# Helix Contacts on a Tetracycline Repressor

The target surface considered here is a largely nonpolar helical face, with aromatic side chains at its centre, arginines along one edge, and loops at either end that each add a few contacts. It belongs to a TetR/AcrR family tetracycline transcriptional repressor from Pseudomonadota; repressors of this kind typically release DNA when they bind their small-molecule ligand. Every structure and every outcome below was computed, and none was measured.

Target sequence: MAKIRRDEVASAALELLDVVGLDGLSTRRLAEKLGVESATLYWHFRDKSALLGEMASLVLARHHTIGVPEDIADWPVWFADNARSFRRALLAHRDGALLHAGTTPNQAEFARILPKVAYLVSAGFSESDAQMALLAAGPVHRGLRAGGAGA

Starting binder sequence: ESNDQDVVVLVMIDMYLALIIMMRRYIKNNGDDDDDDGEEEIKEMIKLIKDLLEEFIEDVEEEKEEE

Backbone model:
Amino acid sequence: MAKIRRDEVASAALELLDVVGLDGLSTRRLAEKLGVESATLYWHFRDKSALLGEMASLVLARHHTIGVPEDIADWPVWFADNARSFRRALLAHRDGALLHAGTTPNQAEFARILPKVAYLVSAGFSESDAQMALLAAGPVHRGLRAGGAGA
Amino acid sequence: ESNDQDVVVLVMIDMYLALIIMMRRYIKNNGDDDDDDGEEEIKEMIKLIKDLLEEFIEDVEEEKEEE
């Protein structure tokens, strides 16, 4: 039995997602793709919801990597670029936007937002306004759509 | 598929609405409505939103052509 990391499982799940779509994704099909028993996946992910959350986080880590500029005057252009970057992440995989909408953010996703909040605060926005604006572009918006049950 | 594209559209609309809300609050916090500099900032931000919407529409049309 091969030793498999969580990110390797999530990466294989994204490949499977491109083939079968979100409705066709199952831990059984994933286990078959990886050449392992379904119980092996259960050791890494308590349920499908946890797997989907890790998949969504991995998509953002791979495709939504934009940082903040040095100049606070650039904030409107930067916000537009951040929106474009997020859109590219949603489009990177089959049903990627549905995947994003159905999951809640993890700690790594929140950590990537912190510099963006700080940047907007430096540009003159309240922390509350900066967080609200990034809500539509980021993981917190996802949590609201999931209804809190998966949080 | 169209369901996934619908979610993308909704998310992008939410992001653009968030930008509009931020612009309104930014202007209220940093100046008077009668200020000429505030009017120019509003016009620049409106143009930015229009450019973003045009880019999004073009990308959706390009995706349809590739299908």

On the target, W75, F79, F86 and L90 supply much of the nonpolar surface, R84 and R87 the positive charge, and D129 a negative one. D95 and F125 lie in loops. The binder was a 67-residue minibinder of two helices joined by an acidic linker. The starting design, which served as the first reference, had no reliably modelled placement on the target, so its contacts could not be described.

## The R84 edge and the first helix

The first candidate carried E55->D, in the binder's second helix. The model suggested that E55->D left affinity for the target about where it was, and the reference was kept. In the candidate's modelled complex, D55 formed a salt bridge with the target's R84. Both side chains are acidic, which may be why the shorter one served about equally well.

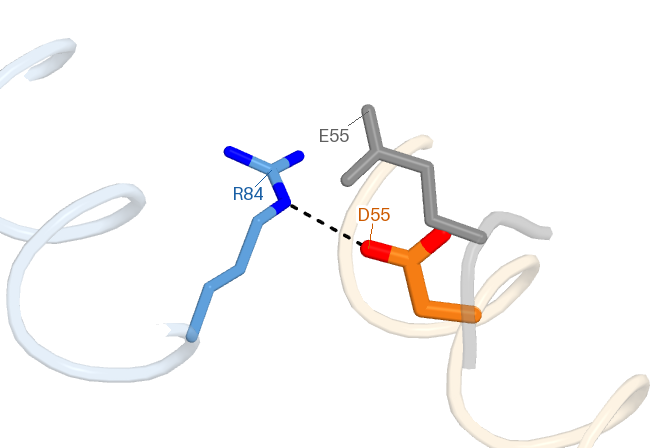
Close-up of E55->D with target residue R84; the old side chain is gray, the new one orange and the target's residues blue. Throughout, dashed lines are the polar contacts of just the one model drawn; the text counts only contacts that most of the models share.

The next candidate combined D14->E/L19->R in the first helix with M45->F in the second. The predicted affinity conferred by D14->E/L19->R/M45->F trailed that of the reference, which stayed in place. Neither design had a dependable placement, so no contact explains the result and no single change can be blamed.

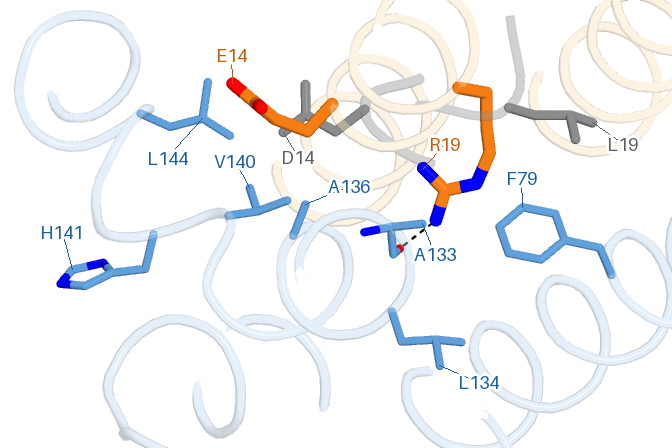
Close-up of D14->E/L19->R near target residues F79, A133, A136 and H141.

A18->L then enlarged a small side chain in the first helix. If A18->L were tested, it would be expected to come out behind the reference, which was retained. The contacts were again unresolved; one inference is that leucine was too bulky for a position where alanine fitted.

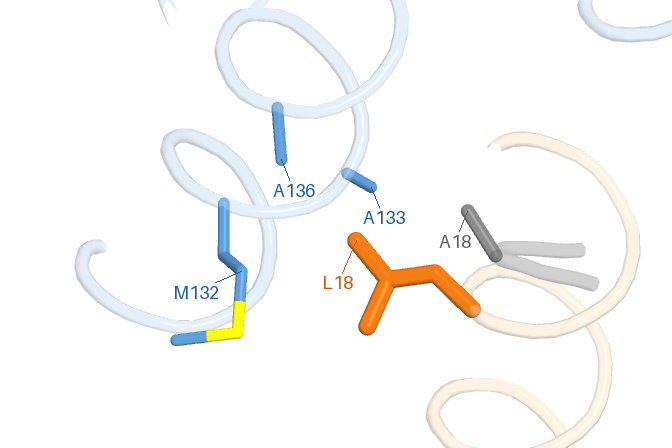
Close-up of A18->L near target residues M132, A133 and A136.

D4->F changed a residue near the start of the first helix from acidic to aromatic. The model suggested that D4->F left affinity for the target lower than before, and D4 was kept. With no trustworthy placement to compare, the reason is open, though phenylalanine gave up the polar group that aspartate offers.

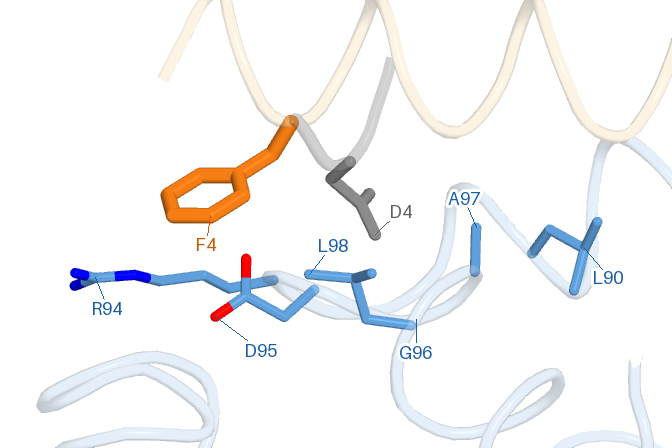
Close-up of D4->F near target residues L90, D95, A97 and L98.

## The second helix and the D95 loop

The next candidate changed E41->R, near the start of the second helix. The predicted affinity conferred by E41->R exceeded that of the reference, so R41 was carried forward. R41 itself held no lasting contact with the target, so direct binding does not explain the gain. Placing a positive charge in a strongly acidic stretch may have eased repulsion within the binder.

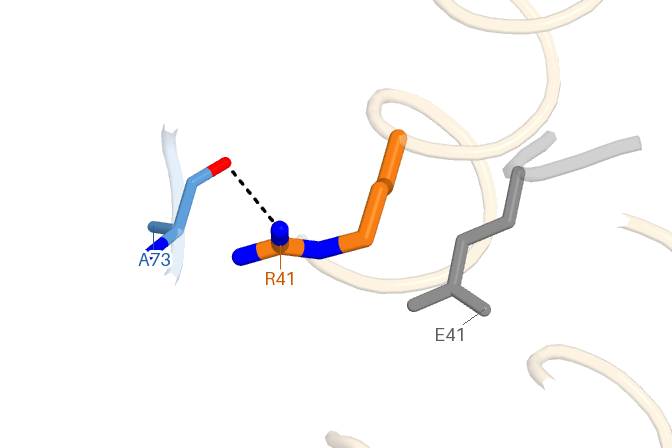
Close-up of E41->R near target residue A73.

The new reference could be placed with confidence, so its contacts could be read. D4->T/L52->S/E55->Q altered three of them together. If D4->T/L52->S/E55->Q were tested, it would be expected to come out far behind the reference, which was kept. In the reference, D4 lay against D95, A97 and L98 and hydrogen-bonded to the backbone of A97 and L98, despite the nearby like charge of D95. L52 rested on A80 and R84, and E55 paired with R84. The candidate had no reliable placement. Losing both nonpolar and charged contacts probably contributed, but the shares cannot be separated.

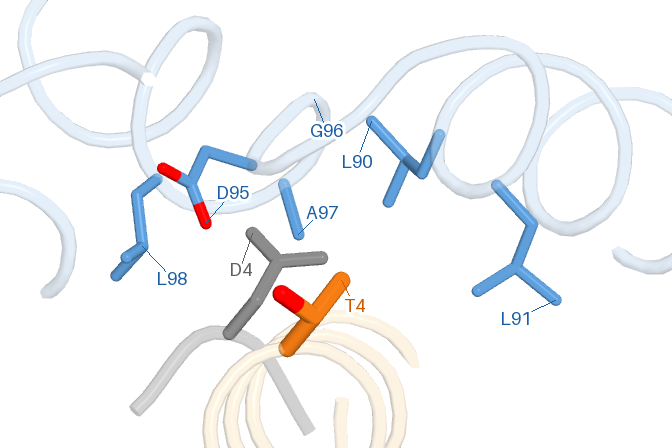
Close-up of D4->T near target residues D95, G96, A97 and L98.

## The W75, F125 and D129 end

Y26->M lay at the far end of the first helix, where Y26 touched W75 and F125. The model suggested that Y26->M left affinity for the target lower than before, and Y26 was retained. M26 still met F125 and reached G124, but lost W75. Neighbouring residues gained contacts with F79, F125 and D129, while A18 lost A133. Methionine has no aromatic ring, which may have made it a poorer partner for this aromatic patch.

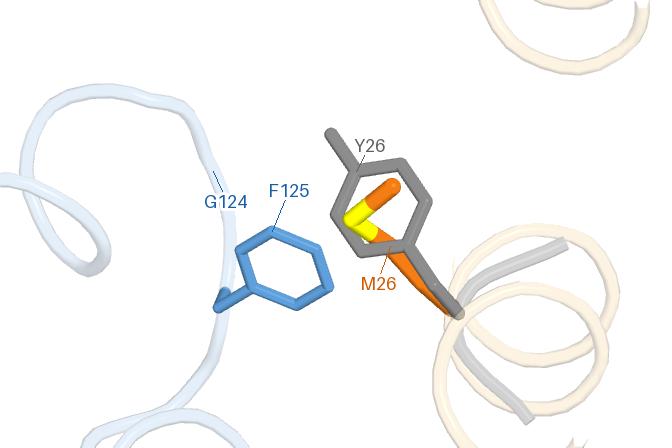
Close-up of Y26->M near target residues G124 and F125, with the old binder laid onto the new pose.

The next candidate changed R25->N, one residue earlier. The predicted affinity conferred by R25->N roughly equalled that of the reference, which stayed unchanged. R25 had formed a salt bridge with D129; N25 kept the contact through a hydrogen bond, which may have made up for the lost charge pairing. Y26 also exchanged W75 for G124 here without a clear predicted cost, so that contact alone may not decide the outcome at position 26.

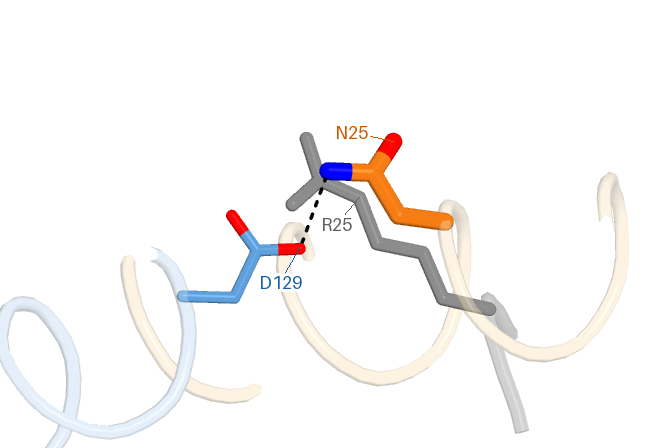
Close-up of R25->N with target residue D129.

## The nonpolar centre and the arginine edge

M15->I changed a nonpolar residue in the middle of the first helix. If M15->I were tested, it would be expected to come out ahead of the reference, and I15 was carried forward. M15 had touched F79, A83, F86 and A136; I15 kept A83 and F86 and met A137 instead of the other two, while L19 lost W75. The contact changes do not clearly account for the gain, although the stiffer, branched isoleucine may have suited this nonpolar surface.

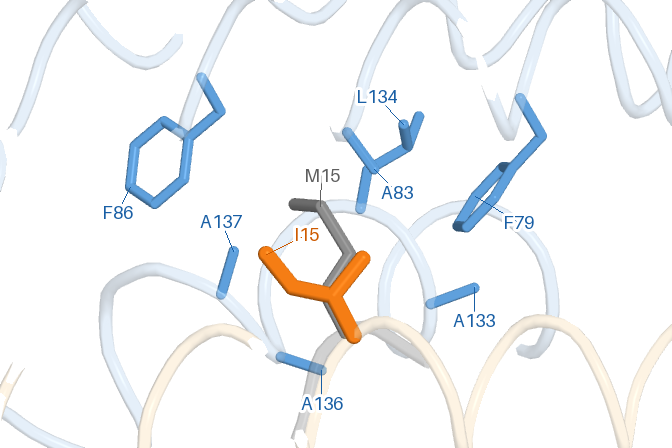
Close-up of M15->I near target residues F79, A83, F86 and A137.

D59->N, toward the end of the second helix, removed a negative charge beside R87. The model suggested that D59->N left affinity for the target about where it was, and D59 remained in the reference. N59 lost the salt bridge but still lay against R87, and this remaining contact may have been enough.

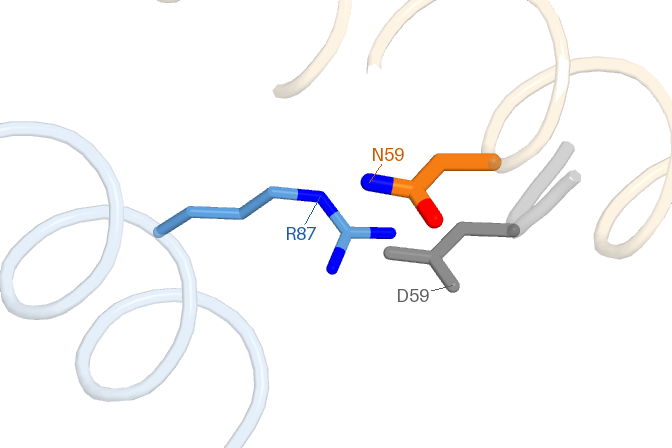
Close-up of D59->N with target residue R87.

The following candidate joined D4->N/M23->F/Y26->F, spanning both ends of the first helix. The predicted affinity conferred by D4->N/M23->F/Y26->F trailed far behind that of the reference, which was kept. N4 retained its hydrogen bonds to the backbone of A97 and L98, but no longer rested on A97. F23 settled on W75, which M23 had only grazed, while F26 swapped W75 for G124 and kept F125. M22 lost W75, F79 and L120 and gained D129, and M45 gained W75. Crowding by the large F23 may have displaced M22, but no single change can be held responsible.

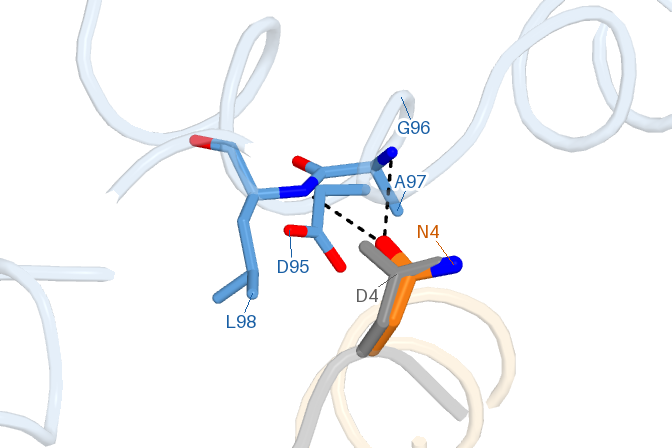
Close-up of D4->N near target residues D95, G96, A97 and L98.

E55->M returned to the arginine edge. If E55->M were tested, it would be expected to come out behind the reference, so E55 stayed. M55 still touched R84, but the salt bridge was gone, and L52 lost its own contact with R84. The likely reason is that a nonpolar side chain cannot pair with arginine's charge.

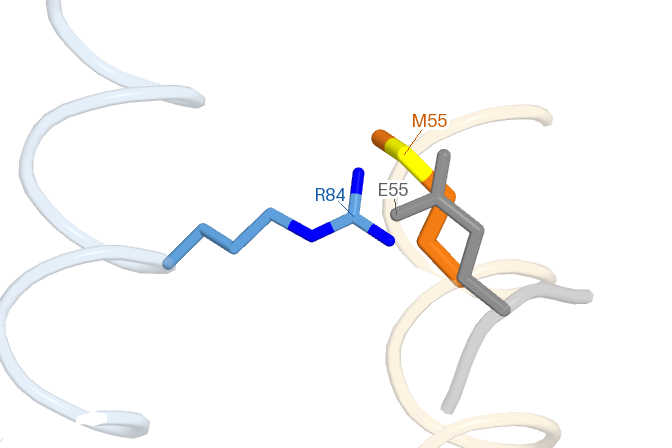
Close-up of E55->M with target residue R84.

## Along the first helix

I21->D placed a charge on the first helix at a position with no lasting target contact. The model suggested that I21->D left affinity for the target higher than before, and D21 was carried forward. It made no lasting contact either, so the interface does not explain the gain. An acidic side chain may simply suit a water-exposed position better than isoleucine.

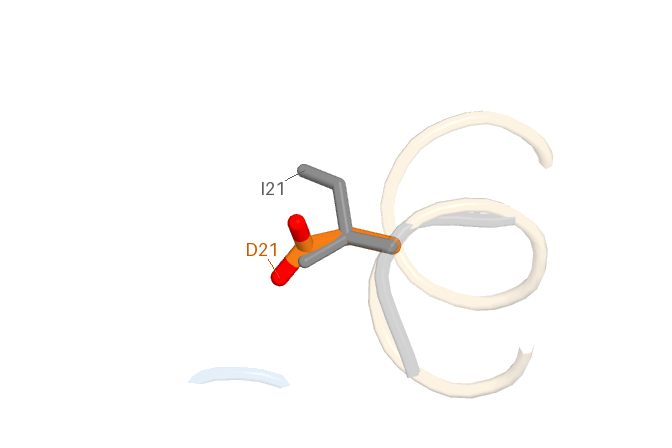
Close-up of I21->D, with no target residue close enough to be drawn.

V11->K placed a positive charge where V11 had lain against F86, L90 and H141. The predicted affinity conferred by V11->K trailed far behind that of the reference, which kept V11. The candidate had no dependable placement. The likely reason is the cost of burying lysine's charge against a mainly nonpolar surface.

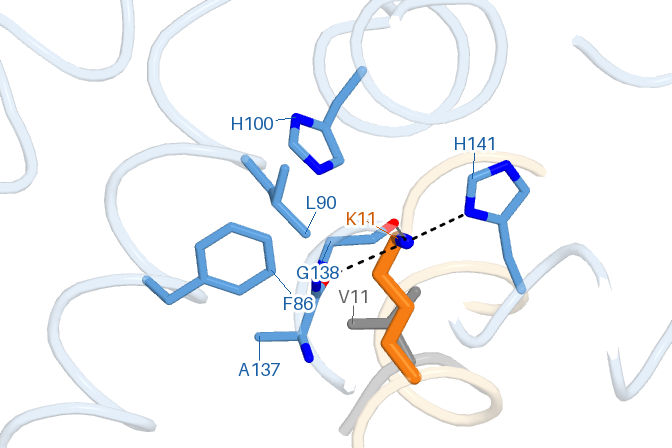
Close-up of V11->K near target residues F86, L90, A137 and H141.

D14->P/M22->F/Y26->Q changed three contact positions along the same helix. If D14->P/M22->F/Y26->Q were tested, it would be expected to come out far behind the reference, which was retained. D14 had hydrogen-bonded to H141; P14 met M132 instead. F22 kept W75 and F125 and gained G124, but lost F79, L120 and A133, and Q26 held nothing steadily. The binder also shifted, and D4 lost its hydrogen bonds to the backbone of A97 and L98. Proline commonly disrupts helices and may have contributed, but the three effects cannot be separated.

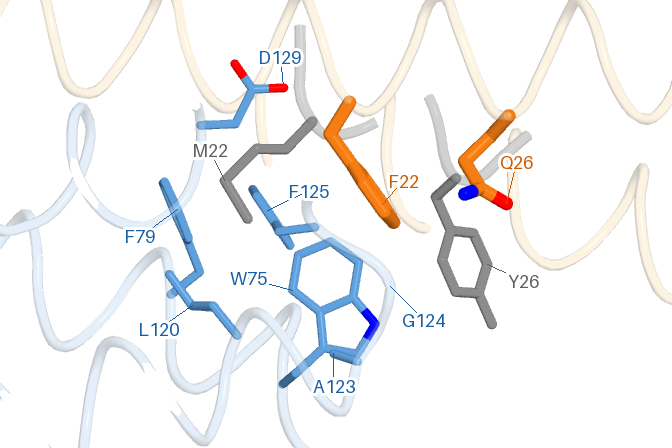
Close-up of M22->F/Y26->Q near target residues W75, F79, G124 and F125.

## The D95 loop and the second-helix edge

D4->N/L48->V/D59->N joined one change near the D95 loop to two in the second helix. The model suggested that D4->N/L48->V/D59->N left affinity for the target higher than before, and all three were carried forward. N4 kept D95, A97 and L98 and the backbone hydrogen bonds at A97 and L98, losing only the one at G96. V48 kept P76 and exchanged A80 for V77. N59 stayed against R87 without the salt bridge, and M22 lost L120. Removing D4's negative charge beside D95 may have helped, but the gain belongs to the set.

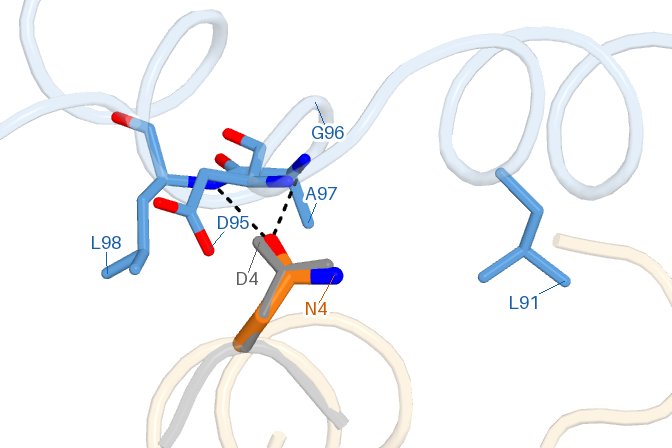
Close-up of D4->N near target residues D95, G96, A97 and L98.

E1->S altered the binder's first residue, which had no lasting contact. The predicted affinity conferred by E1->S roughly equalled that of the reference, which kept E1. S1 made only fleeting contact with D95 and L98. N4 regained its hydrogen bond at G96 while V7 lost L98, small shifts that may have offset each other.

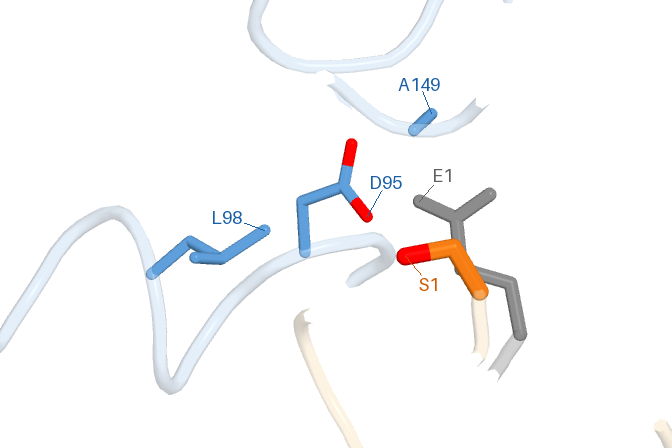
Close-up of E1->S near target residues D95, L98 and A149.

## The assembled interface

The best design overall was therefore the one carrying D4->N/M15->I/I21->D/E41->R/L48->V/D59->N. It was predicted to bind far better than the starting design, with a confidently modelled interface.

Final binder sequence: ESNNQDVVVLVMIDIYLALIDMMRRYIKNNGDDDDDDGEERIKEMIKVIKDLLEEFIENVEEEKEEE

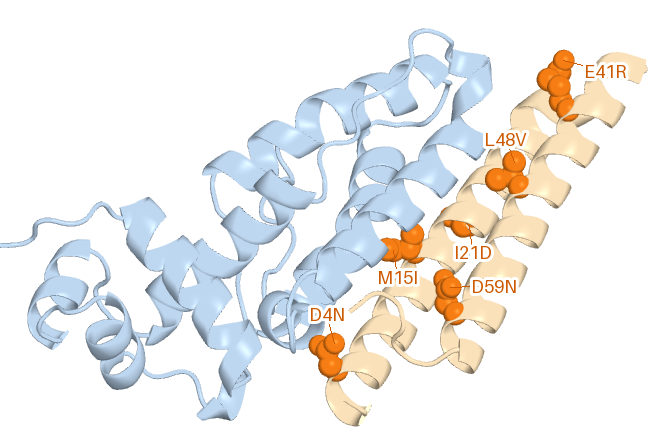
The whole final complex, with the target in pale blue, the binder in pale orange and the side chains that differ from the start as orange spheres.

## What this target wants from a binder

The predictions favor a first helix whose inner face is nonpolar. Position 11 should stay nonpolar against F86 and L90, since lysine there was predicted to be very costly. Isoleucine is favored over methionine at 15, and small alanine over leucine at 18. M22 spans W75, F79, F125 and A133; phenylalanine there was tried only alongside other changes, so its own effect is unknown.

At the helix ends, the needs are more specific. Position 4 appears to want a compact polar side chain that can hydrogen-bond to the backbone of A97 and L98. Asparagine does this without aspartate's charge beside D95, but it appeared in one much weaker set and one stronger set, so its own value is unsettled. Tyrosine is favored over methionine at 26, near W75 and F125, while phenylalanine and glutamine remain unresolved. At 25, arginine and asparagine both satisfy D129.

Along the second helix, position 55 favors an acidic side chain to pair with R84: aspartate matched glutamate, whereas methionine fell behind. Position 59 is more tolerant, since aspartate and asparagine both rest on R87. Nonpolar side chains at 48 and 52 cover P76, V77 and A80, though neither position was tested alone.

Away from the contacts, D21 and R41 were each predicted to help without touching the target, so exposed positions also deserve attention. Above all, the predictions advise against burying charge in the nonpolar centre or leaving R84 without an acidic partner.